A nanobody against Jeotgalibaca acylphosphatase

The nanobody covered a surface of Jeotgalibaca acylphosphatase made of a glycine-rich loop, the helix following it, a neighbouring loop bearing a phenylalanine, and the end of the chain.

Target sequence: MENVKIVVQGKVQGVGFRYHTKTLADQIGILGTVENQSDGSVLIHASSNKEDLQTFVSQLKNKKPSFAVIDDVTVTTENDLPNYNSFKIVYP

Starting nanobody: QVQLQESGGGLVQAGGSLRLSCAASGSSIIGDFAGWYRQAPGKQREFVAISLNGKTDYAGSVKGRFTISRDNAKNTVYLQMNSLEPEDTAVYYCNVDTGRNDYWGQGTQVTVSA

Computed backbone of the complex, before any changes:
């Protein structure tokens, strides 16, 4: 069980990206959250085994919504995430 | 702040047509991402048609048969569904993503009989 913080930069807000992310997460079995940040990026906290997290990051890039433009995806290890039991969209 | 109400669903024979409407209230949705999604029993909700800033896109299974459109004066998004097939049977949901918020309607049932 690993925890990662994923920051997605680009034209990723207002394009259906959060729901798309939840759909992928539920399909793979990823627990965590997705939310829009004030700087225009999308923040994802994700918990799963290493293989599923790698699949999740790959599919975020390869199965993005058609109107989304991904400029960068940054993945960092997190030690301080809650114990999630689902994948949820967080709203402001 | 935005409330979405779908209508226009129903029972139709294969080959028939339906027009779904999604009326938005509370705030204007002009310039916002809008889309139609559907969920068949036991399946995950899936993308059908999306619209943003005059551009549209469609799921491969509905391309050429379905058309998303808008009436900005009525703050309403439409889905014209032609040449309906039994596999189009689902609850259809309207979605608006304003960036800050993400809004969904309660859905309207479409049932296509052979």
């Amino acid at each position: 069980m690993e925890n990662v913080k994923i920051v997605v930069q680009g034209k990723v807000q207002g394009v259906g990206f959060r729901y798309h992310t939840k759909t992928l997460a539920d399909q793979i079995g990823i627990l965590g959250t997705v939310e829009n940040q004030s700087d225009g990026s999308v923040l994802i906290h994700a918990s799963s085994n290493k293989e599923d997290l790698q699949t999740f990051v790959s599919q975020l890039k390869n199965k993005k919504p058609s109107f989304a433009v991904i400029d960068d995806v940054t993945v960092t290890t997190e030690n301080d995430l809650p114990n999630y039991n689902s994948f949820k969209i967080v709203y402001p | 702040q935005v409330q979405l109400q779908e209508s226009g669903g129903g029972l139709v024979q294969a080959g028939g047509s339906l027009r779904l409407s999604c009326a938005a209230s509370g705030s204007s949705i002009i310039g916002d991402f809008a889309g139609w999604y559907r969920q068949a029993p036991g399946k995950q909700r899936e993308f059908v048609a999306i619209s943003l800033n005059g551009k549209t896109d469609y799921a491969g299974s509905v391309k050429g048969r379905f058309t998303i459109s808008r009436d900005n004066a009525k703050n309403t998004v439409y889905l014209q569904m032609n040449s309906l097939e039994p596999e189009d049977t689902a609850v259809y949901y309207c979605n608006v993503d304003t960036g800050r918020n993400d809004y969904w309607g309660q859905g309207t049932q479409v049932t296509v009989s052979a």

Both the structures and the binding outcomes came from computer models of the complex, not from measurements. Numbering runs sequentially along each chain, without an antibody scheme. Every swap was made in the binder, starting from the running best.

1. Introduced into the starting binder, p.Phe33Leu and p.Asn101Tyr were a predicted improvement for binding. In CDR1, Leu33 kept the phenylalanine's contacts with target Val15 and Phe67 but left Gly16. In CDR3, Asn101 had only grazed target Arg18, whereas Tyr101 rested against target Tyr91. Binder Asp102 also gained a salt bridge to Arg18 and a hydrogen bond to Tyr91, suggesting a better-seated loop. Both swaps entered the running best.

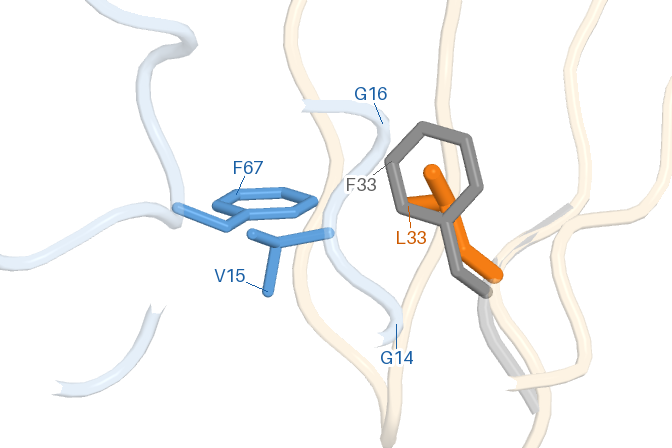
The p.Phe33Leu swap beside target Val15, Gly16 and Phe67, with the old side chain gray, the new one orange and target residues blue. The close-ups each come from a single predicted structure, whose polar contacts are dashed; the description keeps to bonds found in a majority of the models.

2. Once p.Ser51Val, p.Asp97Tyr, p.Gly99Trp and p.Arg100Glu were in the sequence, predicted affinity was far lower. The mutant could not be placed reliably on the target. In CDR3, Asp97 had lain against target Gly14, hydrogen-bonded to the Gly16 backbone and formed a salt bridge with Arg18. Losing that charge was a plausible cause, though the other swaps may have contributed.

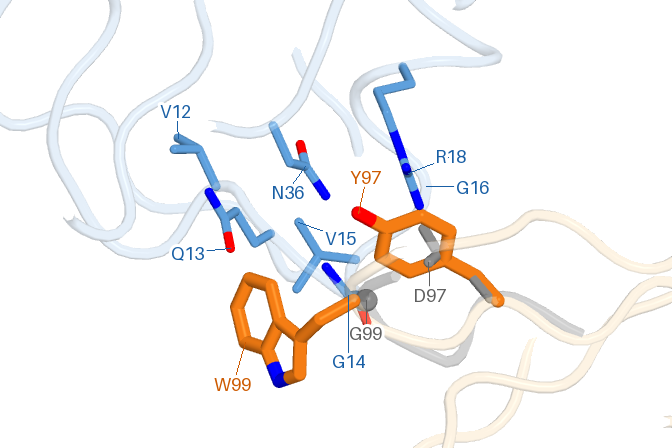
The p.Asp97Tyr and p.Gly99Trp swaps, laid onto the earlier pose near target Gly14, Gly16, Arg18 and Asn36.

3. Modelling of p.Lys55Arg and p.Gly99Lys placed them about level with the running best, which stayed. In CDR2, Arg55 leaned on target Phe67 as lysine had. Lys99 kept glycine's backbone hydrogen bonds to target Arg18 and Asn36 and added contact with Gln13 and Gly14, while binder Asp57 lost its packing against target Ser66.

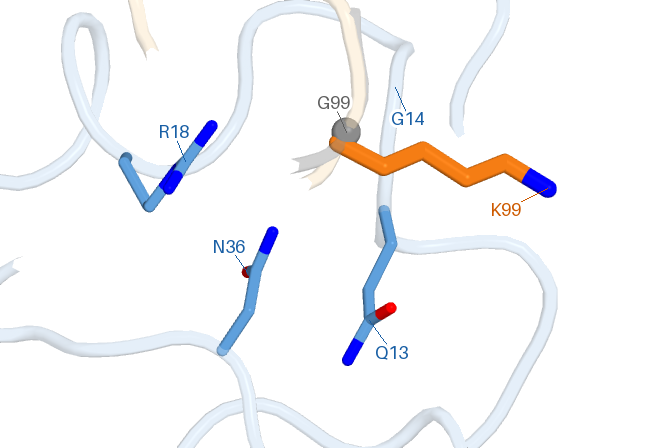
The p.Gly99Lys swap with target Gln13, Gly14, Arg18 and Asn36.

4. Introduced together, p.Asp32Tyr and p.Tyr101Asn were a predicted setback for binding. Position 32, in CDR1, made no lasting target contact either way. Asn101 merely brushed target Arg18, Tyr91 and Pro92, and binder Asp102 lost its salt bridge and hydrogen bond. This suggested that the tyrosine at 101 had helped position its neighbour.

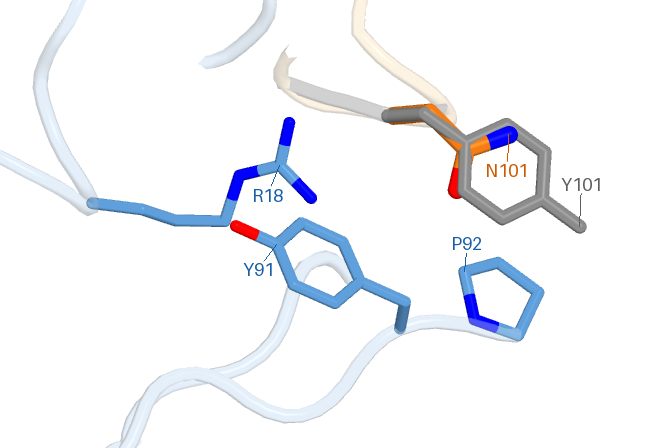
The p.Tyr101Asn swap with target Arg18, Tyr91 and Pro92.

5. With p.Ile50Val, p.Asp97Glu, p.Arg100Phe and p.Asp102Glu in place, expected affinity was far lower. Val50 still met target Phe67, Glu97 kept the salt bridge to Arg18, and Phe100 added contacts with Asn36, Gln37 and Pro92. However, Glu102 lost aspartate's bonds to target Arg18 and Tyr91. Glutamate carries the same charge on a longer side chain, so reach may have mattered as well as charge.

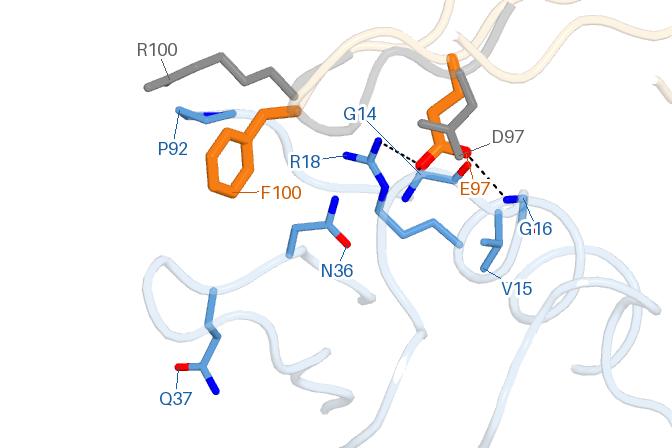
The p.Asp97Glu and p.Arg100Phe swaps with target Gly14, Gly16, Arg18, Asn36, Gln37 and Pro92.

6. Modelling put p.Ile50Val with p.Asp97Arg far below the running best, and found no dependable binding position. Ile50, in CDR2, had touched target Phe67, and valine was a modest trim. The likelier problem was Arg97, which would bring a positive charge toward target Arg18 in place of a salt bridge.

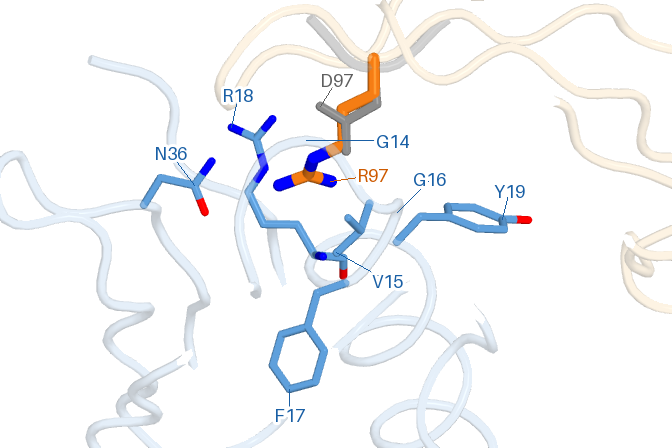
The p.Asp97Arg swap, laid onto the earlier pose near target Gly14, Gly16 and Arg18.

7. Introduced into CDR2, p.Ile50Pro and p.Thr56Asp were roughly neutral for predicted binding. Proline preserved the nonpolar contact with target Phe67, and position 56 still only skimmed that ring. Binder Tyr101 gained a hydrogen bond to the backbone of target Pro92, without evident benefit. Neither swap was kept.

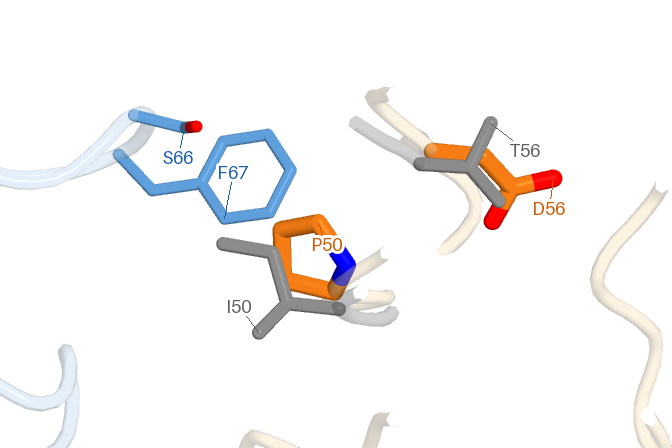
The p.Ile50Pro and p.Thr56Asp swaps with target Ser66 and Phe67.

8. Once p.Ile30Val, p.Asp32Tyr, p.Lys55Arg and p.Gly99Lys were in the sequence, predicted affinity was higher. Arg55 stayed on target Phe67, and Lys99 again reached Gln13 and Gly14, but that pair had been neutral in mutant 3. Positions 30 and 32 held no stable target contact before or after, so the contacts did not explain the gain. All four swaps joined the running best.

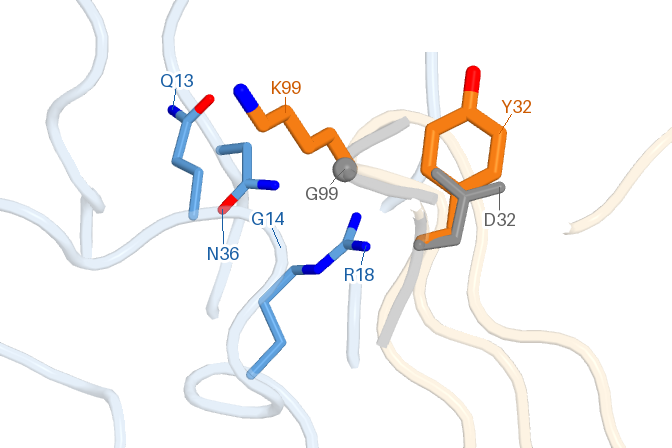
The p.Gly99Lys and p.Asp32Tyr swaps, shown with target Gln13, Gly14, Arg18 and Asn36.

9. Modelling of p.Arg55Met and p.Asp97Phe placed them far below the running best, with no trustworthy pose. Arg55 had rested on target Phe67, a role methionine could plausibly fill. Phenylalanine, however, could reproduce neither of Asp97's bonds to target Gly16 and Arg18, making it the stronger suspect.

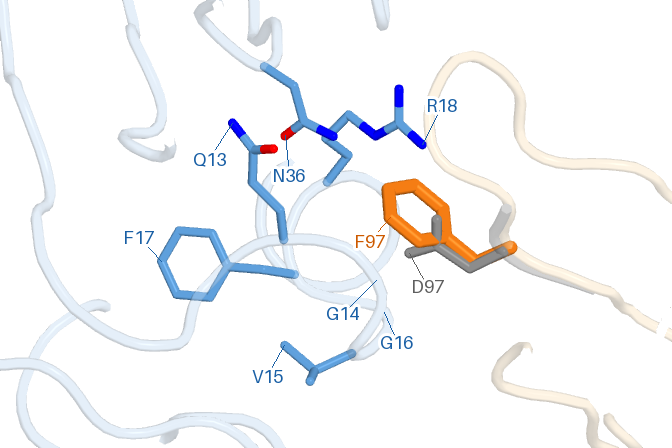
The p.Asp97Phe swap, laid onto the earlier pose near target Gly14, Gly16 and Arg18.

10. Introduced into this binder, p.Leu33Val and p.Tyr101Phe were a large predicted setback. The shorter Val33 touched target Gly14 and Val15 but no longer Phe67, and binder Asp57 also lost contact with that ring. Phe101 still lay against target Tyr91, so loosened packing around Phe67 seemed the better explanation, although the missing hydroxyl could not be excluded.

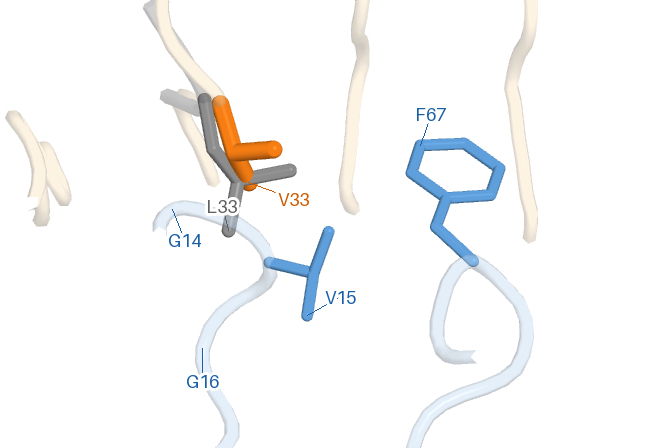
The p.Leu33Val swap with target Gly14, Val15 and Phe67.

11. With p.Leu33Met, p.Ser51Arg, p.Lys99Phe and p.Tyr101Phe in the sequence, computed affinity was lower. Met33 still met target Val15 and Phe67, position 51 remained at the fringe of Phe67, Phe99 kept lysine's contacts, and Phe101 stayed on Tyr91. These unchanged contacts left the decline unexplained.

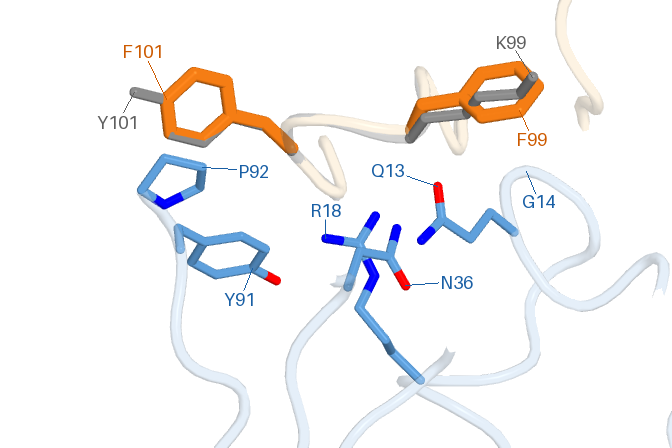
The p.Lys99Phe and p.Tyr101Phe swaps with target Gln13, Gly14, Arg18, Asn36 and Tyr91.

12. Modelling placed p.Val30Ser, p.Leu33Ala, p.Lys99Arg and p.Tyr101Asn far below the running best. Position 30 remained off the interface, and Arg99 kept target Gln13 but left Gly14. Ala33 lost target Phe67 and hardly reached Val15, while Asn101 only grazed Tyr91. Shrinking both side chains probably removed too much packing for a new contact between binder Arg45 and target Tyr19 to offset.

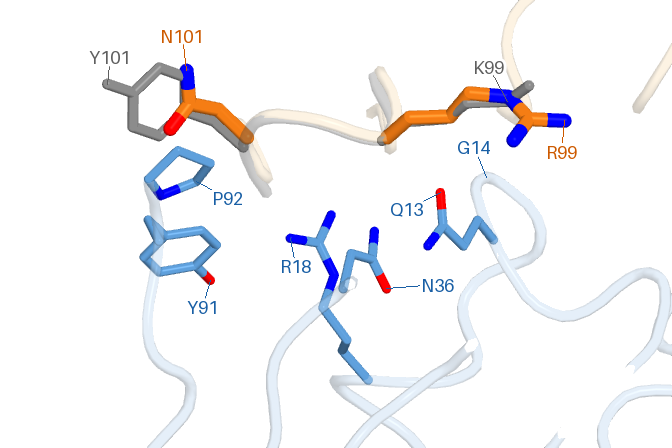
The p.Lys99Arg and p.Tyr101Asn swaps with target Gln13, Gly14, Arg18, Asn36 and Tyr91.

13. Introduced together, p.Ser28Asn and p.Arg55Lys were about neutral for predicted binding, and were not kept. Position 28, in CDR1, had no persistent target contact in either form. Lys55 took over arginine's place against target Phe67, suggesting that either long, basic side chain suited the ring.

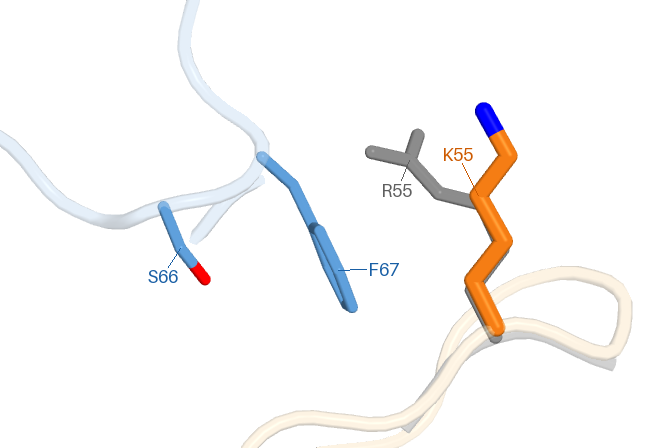
The p.Arg55Lys swap with target Ser66 and Phe67.

14. Once p.Arg55Val and p.Asp97Thr were in the sequence, expected affinity was far lower. Val55 still touched target Phe67, though binder Asp57 no longer did. Thr97 stayed against target Gly14 but lost the bonds to Gly16 and Arg18. Binder Thr98 gained a backbone hydrogen bond to Arg18, apparently a poor substitute for the salt bridge.

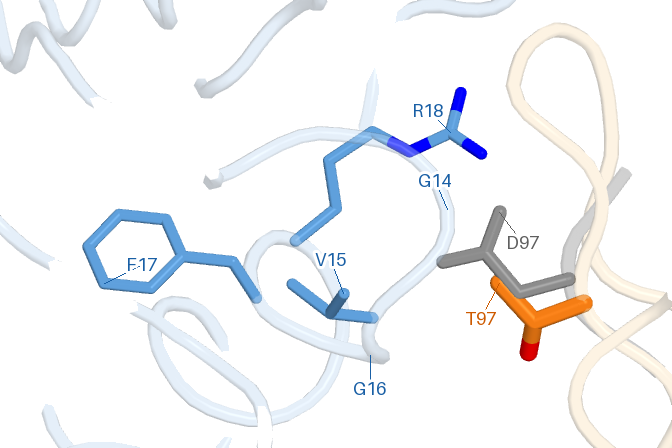
The p.Asp97Thr swap with target Gly14, Gly16 and Arg18.

15. Modelling of p.Thr56Ala and p.Lys99Arg left them about level with the running best, which was retained. Ala56, like threonine, scarcely met target Phe67. Arg99 gave up target Gly14 but kept Gln13 and the hydrogen bonds to Arg18 and Asn36. Those bonds came from the binder's backbone, which may explain the tolerance.

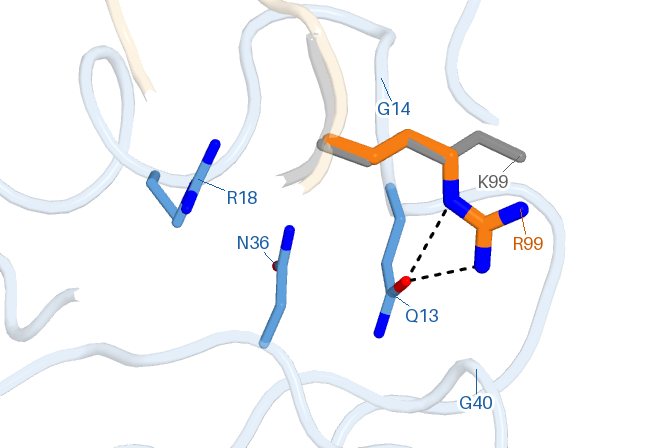
The p.Lys99Arg swap with target Gln13, Gly14, Arg18 and Asn36.

16. Introduced into this binder, p.Val30Ile, p.Leu33Phe, p.Arg55Lys and p.Tyr101Asn were a predicted setback. Ile30 stayed clear of the target, Lys55 kept target Phe67, and Phe33 added Gly14 and Gly16 to leucine's contacts. Yet Asn101 only brushed target Tyr91, binder Arg100 and Asp102 lost their bonds to target Arg18, and binder Asp57 left Phe67. As in mutant 4, removing the tyrosine seemed to unsettle CDR3.

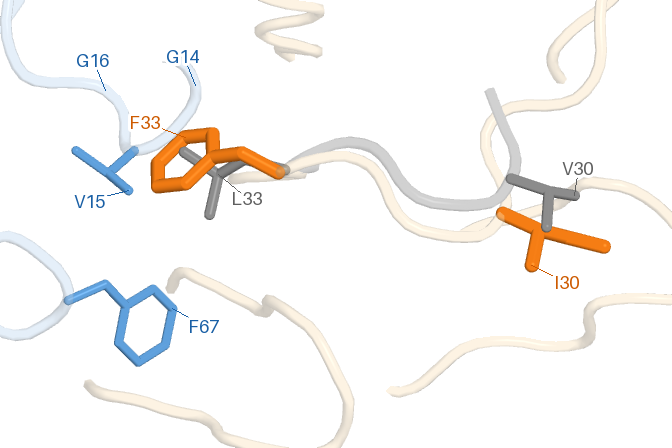
The p.Leu33Phe and p.Val30Ile swaps, shown with target Gly14, Val15, Gly16 and Phe67.

Mutant 8 was the best design overall, predicted to bind far better than the start, with a confidently modelled interface. It carried p.Ile30Val, p.Asp32Tyr, p.Phe33Leu, p.Lys55Arg, p.Gly99Lys and p.Asn101Tyr.

Final nanobody: QVQLQESGGGLVQAGGSLRLSCAASGSSIVGYLAGWYRQAPGKQREFVAISLNGRTDYAGSVKGRFTISRDNAKNTVYLQMNSLEPEDTAVYYCNVDTKRYDYWGQGTQVTVSA

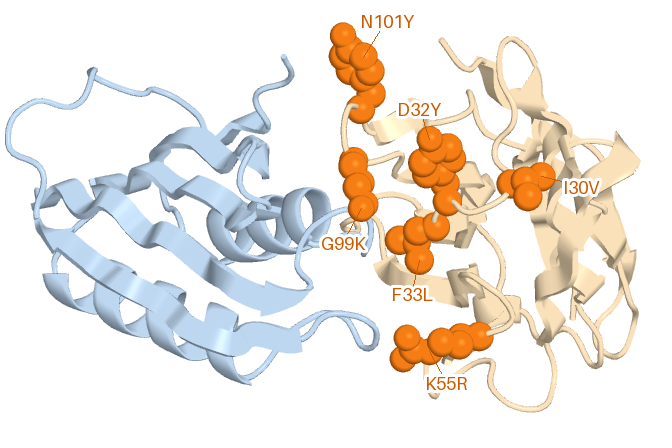
The final complex, with the target pale blue, the binder pale orange and side chains that differ from the start as orange spheres.

The predictions favored aspartate at binder position 97, engaging target Arg18 and the Gly16 backbone. Every mutant that replaced it fared far worse, even with glutamate, although it was never swapped alone. They also favored Tyr101 against target Tyr91, beside an Asp102 bonded to both Arg18 and Tyr91.

Target Val15 and Phe67 appeared to want a nonpolar side chain at binder position 33 long enough to reach both, with leucine in the best design. Binder Ile50, Leu52, Asp57 and a lysine or arginine at 55 completed the cover of Phe67, while framework Tyr37 and Trp104 rested on target Tyr19. Binder positions 56 and 99 seemed tolerant, the latter hydrogen-bonding through its backbone. The predictions argued against losing the aspartate at 97, shrinking position 33 to valine or alanine, and returning position 101 to asparagine.